Edits to a helical minibinder against a Vitis ubiquitin-like protease domain

The starting design is a 64-residue minibinder whose two helices and connecting loop lie against a ubiquitin-like protease family profile domain-containing protein from Vitis, possibly a single domain of it. All structures and changes in binding here are computed, not measured.

Target: MFVRDVFNIDNPHVILPNVEDSHSLSTLESLVVAYVFDVSLDKSELLVNFQYEHANRADFLTLGPRQELLDVIINVFACKLNNFENKFKGIWPTRCYLPTTFAQIILHGGRKLATATKMFTHIIKHMDEMNDCDKLYIPMHDACSDHWYLCVINLHQRIIHILDSLPSIERDDMRTSSVRTMVEECAHFFNLNGHLKNLSSVPIERPTWVDVQANGWDCGVHVINHMRRSDFMDSSSTPSHWDSTAIRHKLAIELLLDDENSEKAIILDKVQNHAKIKRRRV

Starting design: NKERYKKLKKELDDFKDLAEFIKKMIKKHGGTGSAYIWEFYYKIAQKLIKEYEKEIKDLDDDDD

A model of the two together, with the target as the first chain:
């Protein structure tokens, strides 16, 4: 469908196999990783700022190896993906990525629709943009198991997908029920050109192509990868090794070096100074 | 007016309950970027609570 998605390496909707000539990281990328993950540095230092979503070093340390992601990392990445969608508004079908707080607040206040509507006034400013979207991406959190998964509402095809990298016989029914509740509250909450009308009849499916995580800490990383997955890329059509550490480093680099990150220039100066100090220690 | 007053009181109670949930999330995420996000929502909830309280007070002061 979108030939550009396959051939555009800068397109965040395309997950390409890591094909490199000699290194997995460039020299600059290696220096960024060394700076971001240096635990001796100020953990409250702001590393990414996208106006309404930001993250400090403490947050970024959850992108370190074998760490469970903090929700803010999912949120800043969703913001990055929304910024990309805004560049191409009106050119091709677009996606709308909601923050992790969206489903959490709706599920907590679900039968209090008037309350939720007024609460989300600043998010509602994007409601006209949601009317133009083909898909809604809604991060879900199962507090019982402290597990991240993803709800994708395909507005055109009228189907809801649950993308869950750690399916659980004990929890799947509750996670499906949470998705149904959240989607039905969305229908009461938003007027999306009638796309969400009569959502009780829209099927919820768990696609078979969803990779199963091999560890207990990568569910947030899988959510991010699902959010940026190309629309025409079918599941495990590309057998690739899951290198959790390498994926996490690339995500951190992508966030810091994003042109919309207002901290980028300041952080790059600090990265260079950090590299000079480390060399002098020899 | 009695039905409107009752509705406004119920909605105010709903917002106070939501604000308490948000306050718990702020405490849970203290010192992280997640606390900032929840603090932002808490400020919005407090603003709405004040608006409801004002509207309820205005109904009490309305003397026909």
């Amino acid at each position: 469908m979108f030939v550009r998605d396959v051939f555009n390496i800068d397109n965040p909707h395309v997950i390409l196999p890591n094909v490199e000539d000699s290194h997995s990281l460039s020299t600059l990328e290696s220096l960024v990783v060394a700076y971001v993950f240096d635990v001796s540095l100020d953990k409250s230092e702001l590393l990414v700022n996208f106006q309404y979503e930001h993250a400090n070093r403490a947050d970024f340390l959850t992108l370190g190896p074998r760490q469970e992601l903090l929700d803010v990392i999912i949120n800043v990445f969703a913001c990055k993906l929304n910024n990309f969608e805004n560049k191409f508004k009106g050119i091709w079908p677009t996606r709308c990525y909601l923050p992790t707080t969206f489903a959490q607040i709706i599920l907590h206040g679900g039968r209090k629709l008037a309350t939720a509507t007024k609460m989300f006034t600043h998010i509602i400013k994007h409601m006209d943009e949601m009317n133009d979207c083909d898909k809604l991406y809604i991060p879900m959190h199962d507090a019982c198991s402290d597990h991240w998964y993803l709800c994708v509402i395909n507005l055109h095809q009228r189907i809801i997908h649950i993308l869950d990298s750690l399916p659980s016989i004990e929890r799947d029914d509750m996670r499906t029920s949470s998705v149904r509740t959240m989607v039905e509250e969305c229908a009461h909450f938003f007027n999306l050109n009638g796309h969400l009308k009569n959502l009780s009849s829209v099927p919820i499916e768990r696609p078979t192509w969803v990779d199963v995580q091999a560890n207990g800490w990568d569910c947030g990383v899988h959510v991010i990868n699902h959010m940026r997955r190309s629309d025409f890329m079918d599941s495990s059509s590309t057998p690739s090794h899951w290198d959790s550490t390498a994926i996490r480093h690339k995500l951190a680099i992508e966030l810091l070096l994003d042109d919309e990150n207002s901290e980028k220039a300041i952080i790059l100066d600090k990265v260079q100074n950090h590299a000079k100090i480390k060399r002098r220690r020899v | 007016n009695k039905e409107r007053y009752k509705k406004l009181k119920k909605e105010l109670d709903d917002f106070k309950d939501l604000a308490e949930f948000i306050k718990k999330m702020i405490k849970k995420h203290g010192g992280t970027g997640s606390a900032y996000i929840w603090e932002f929502y808490y400020k919005i909830a407090q603003k709405l609570i004040k608006e409801y309280e004002k509207e309820i007070k205005d109904l009490d002061d309305d003397d026909d």

On the binder's first helix, D14 and D17 form salt bridges with target K112, while F15, L18 and F21 cover a helical stretch from target I105 to M119. In the loop, binder S34 hydrogen-bonds to target D71. The second helix sets W38 and Y41 against target T101 and I105, then runs past target M119 and K118. This design is the first template, the running best against which each variant is compared. Every edit is to the binder.

With F40T and A45K in the second helix, predicted binding is greatly reduced. The variant has no reliable pose. Binder F40 has no persistent contact to lose, but A45 sits against target M119, where a long, charged lysine may fit poorly.

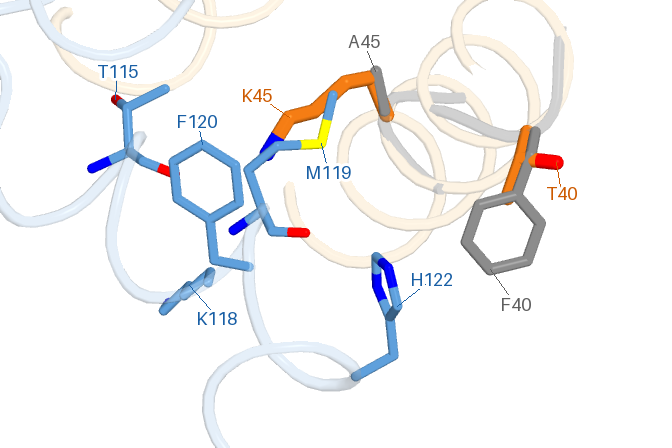
A45K and F40T, overlaid on the template's pose near target K118, M119 and F120, with old side chains gray, new ones orange and target residues blue. These views use one predicted model apiece and draw its polar contacts as dashes; the text counts only contacts that most of the models share.

S34T in the loop and L48F in the second helix leave predicted binding essentially unchanged. Threonine retains a hydroxyl and the hydrogen bond to target D71. Phenylalanine stays against target K118 and also reaches H122, to no evident benefit. Neither edit is kept.

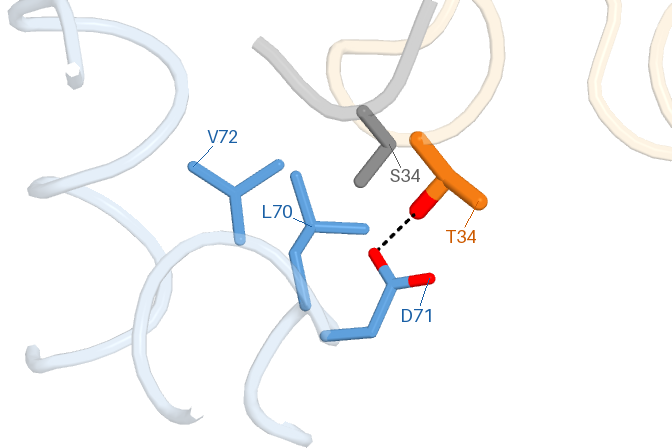
S34T beside target L70, D71 and V72.

The variant carrying D17L and L18M in the first helix ranks worse. Its placement is uncertain. Leucine cannot reproduce the hydrogen bond to target H108 or the salt bridge to K112 that binder D17 makes. That is a plausible cost, though methionine may also fit differently from L18 against target I105, T115 and M119.

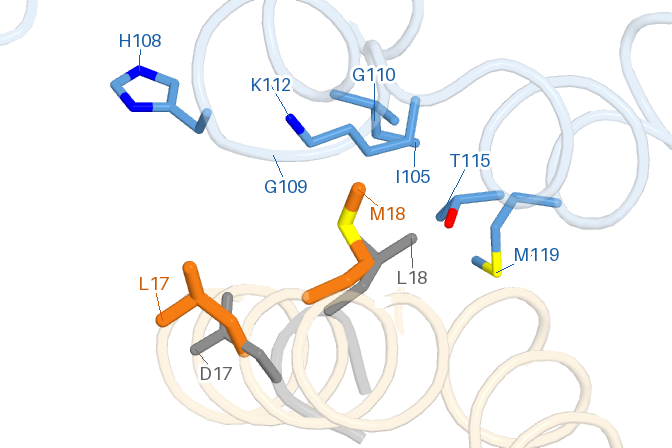
L18M and D17L near target H108, K112, T115 and M119.

Two loop edits, G33S and S34L, reduce predicted binding. No dependable pose emerges. In the template, the backbone of G33 hydrogen-bonds to target D59, and serine may restrict a turn that glycine allows. Leucine at 34 also lacks a hydroxyl to offer target D71.

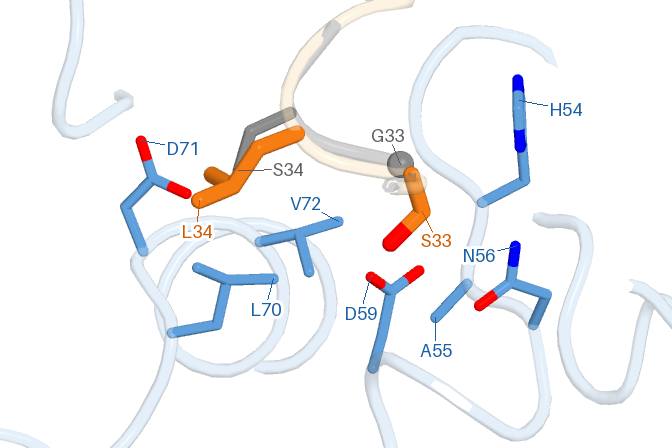
G33S and S34L, overlaid on the template's pose near target D59, L70 and D71.

With L18H in the first helix and F40R in the second, predicted binding is greatly improved. Histidine trades the leucine's contact with target I105 for one with K112, stays against M119 and adds a hydrogen bond to T115. Arginine turns an idle position into a salt bridge with target E53 and a hydrogen bond to the backbone of target Y52. These polar pairings appear to outweigh the loss of binder D14's salt bridge, although the gain cannot be divided between the edits. This variant becomes the template.

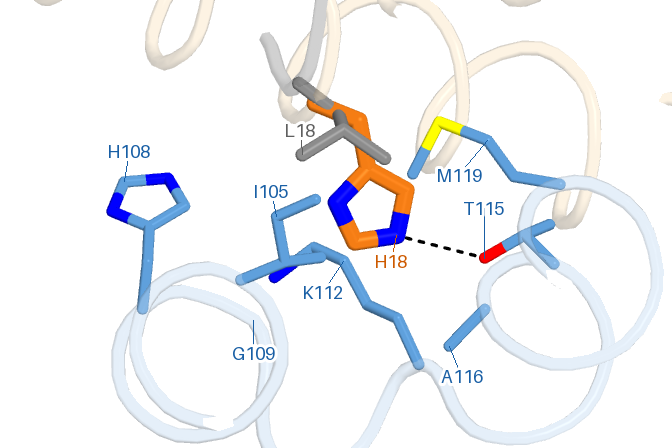
L18H among target I105, K112, T115 and M119.

Reversing one of those edits with R40F, together with Y41D, gives a variant that ranks far worse. Phenylalanine gives up both links to target Y52 and E53 and only grazes H122. Binder Y41 had hydrogen-bonded to target T101 and rested against I105, F120 and I123, whereas aspartate makes only glancing contacts. A short, charged side chain probably suits this hydrophobic patch poorly.

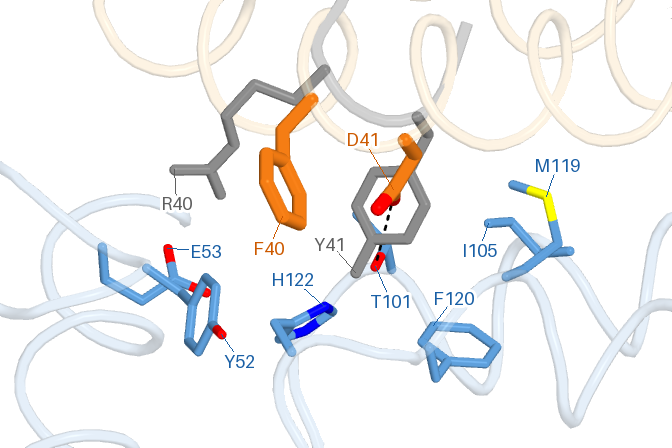
Y41D and R40F near target Y52, E53, T101, I105 and F120.

Predicted binding is also greatly reduced by F21W in the first helix with I37M in the second. Tryptophan extends from target H108 to Q104 and I105, while methionine leaves target D71 and V72 for T101. Binder D17 loses its hydrogen bond to target H108, and binder E11 and D14 lose touch with T115, suggesting that the first helix shifts.

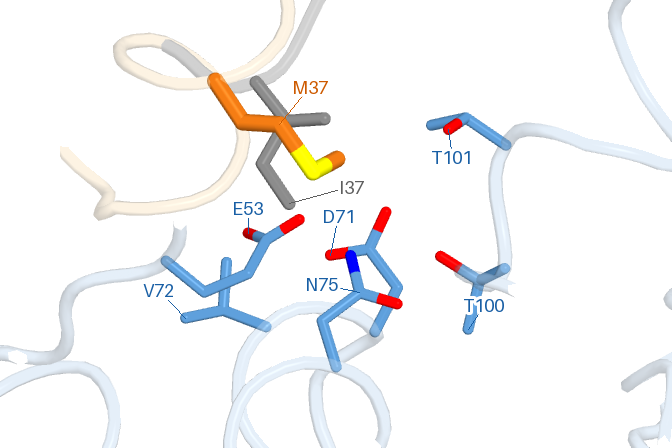
I37M near target D71, V72 and T101.

When F21W is paired with Y41H, predicted binding is about unchanged. Tryptophan lies against target I105 and H108. Histidine keeps the tyrosine's hydrogen bond to target T101 and its contacts with I105 and I123, though not F120, so a smaller polar ring seems able to serve here. The template stays.

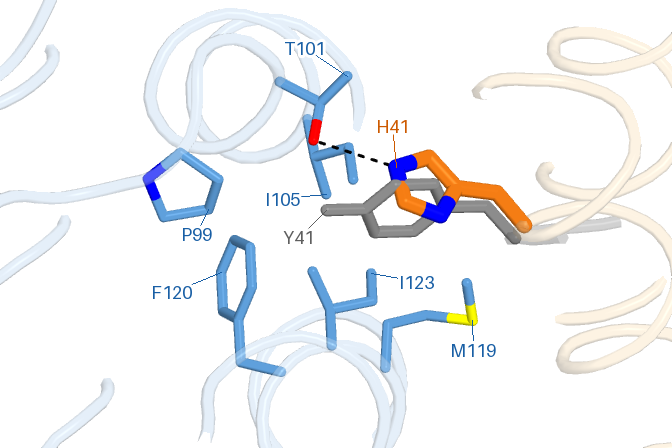
Y41H near target T101, I105, F120 and I123.

The combination of I37M and Y41H ranks about level with the template. Methionine now touches target V72 and N75, and histidine preserves the tyrosine's contacts. F21W and I37M are thus each tolerated alongside Y41H, yet costly together. They may crowd the interface jointly, but the contacts do not settle this. The template is again retained.

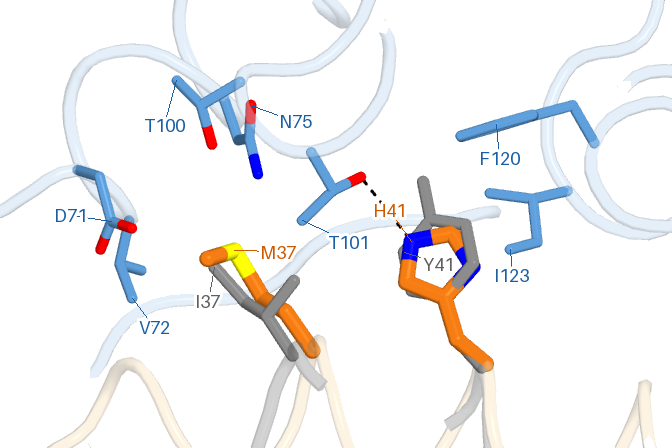
Y41H and I37M near target V72, N75, T101 and F120.

H29Y in the first helix and W38Y in the second greatly reduce predicted binding. The variant cannot be placed with confidence. Binder H29 has no lasting contact, while W38 spans target T101, Q104 and I105. Losing the broad indole ring is the likelier cause, though it is not tested alone.

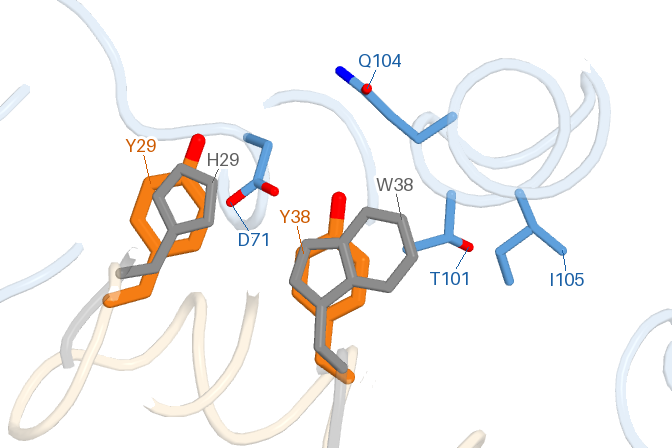
W38Y and H29Y near target D71, T101, Q104 and I105.

With E11D in the first helix and T32R in the loop, the variant ranks better. The shorter aspartate still touches target T115 but loses the salt bridge to K118. Arginine rests against target L70, which threonine only brushed. Elsewhere, binder D14 gains a hydrogen bond to target T115, and H18 gains one to H108 and reaches F120. Binder D17 loses its bond to target H108, and R40 its salt bridge to E53. The improvement may reflect this resettling more than either new side chain. Both edits pass into the template.

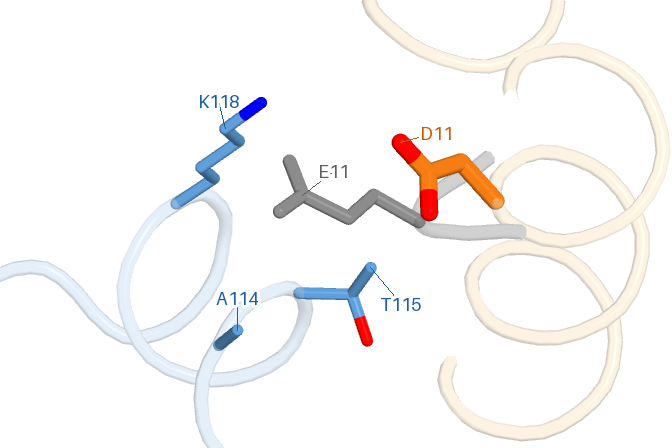
E11D beside target A114, T115 and K118.

On this template, S34L with Y41H reduces predicted binding. Leucine keeps a backbone hydrogen bond to target D71 and touches V72 and N75, but forfeits the side-chain bond. Histidine leaves target I105 and F120 for I123. Since Y41H was tolerated earlier, as was threonine at 34, the missing hydroxyl is a reasonable suspect, though the template has changed since.

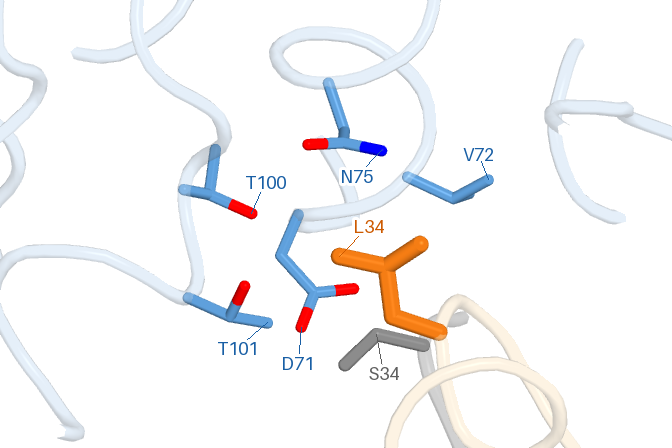
S34L near target D71, V72 and N75.

Predicted binding is greatly reduced by F21S and I37N. The pose is no longer well defined. Serine is too small to replace binder F21 against target H108 and F120. Binder I37 only skims the target in this template, but asparagine could weaken the helix or its packing within the binder.

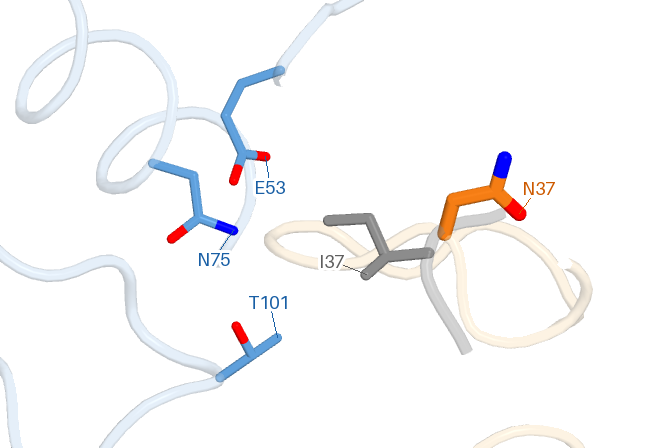
I37N, overlaid on the template's pose near target E53, N75 and T101.

The variant with Y36T and Y52T, toward opposite ends of the second helix, ranks far worse. Threonine at 36 still touches target H54 but loses the hydrogen bond to its backbone and the contact with V72. At binder position 52, the hydrogen bond to target K118 disappears. Threonine apparently lacks the reach for either role, and binder H18 also loses its bonds to target H108 and T115.

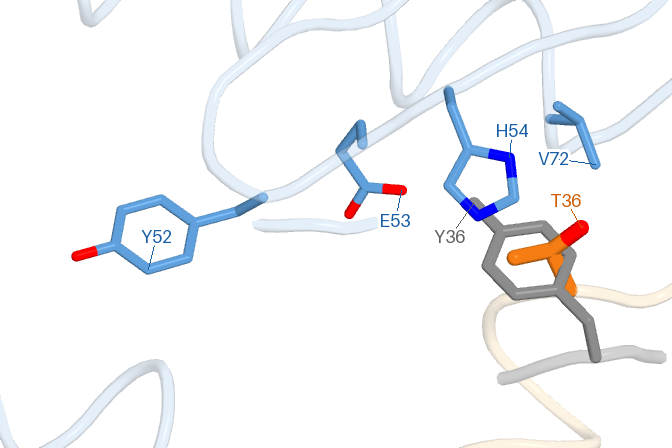
Y36T near target E53, H54 and V72.

The best design overall carries E11D, L18H, T32R and F40R. It ranks far better than the start, and its interface is predicted with confidence.

Final design: NKERYKKLKKDLDDFKDHAEFIKKMIKKHGGRGSAYIWERYYKIAQKLIKEYEKEIKDLDDDDD

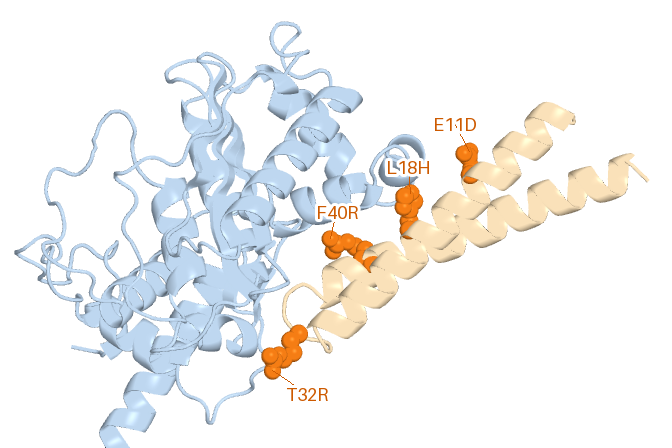
The final complex, with the target pale blue, the binder pale orange and side chains that differ from the start as orange spheres.

The predictions favor a binder that covers the target's hydrophobic surface around I105, M119 and F120 and hydrogen-bonds to the polar groups beside it. Because edits came in pairs, preferences at single positions remain inferences. On the first helix, they point to histidine at 18 for target H108 and T115, acidic residues at 14 and 17 near target K112, and an aromatic ring at 21. In the loop, they favor glycine at 33 and a small hydroxyl side chain at 34 for target D71. On the second helix, they favor tryptophan at 38, tyrosine or possibly histidine at 41, alanine at 45 against target M119, and tyrosines at 36 and 52 to reach target H54 and K118. Arginines at 32 and 40 accompany the gains, although R40 has no steady contact in the final model. The predictions argue against charge at 41 or 45, leucine at 34, shrinking the interface aromatics to small polar residues, and combining tryptophan at 21 with methionine at 37.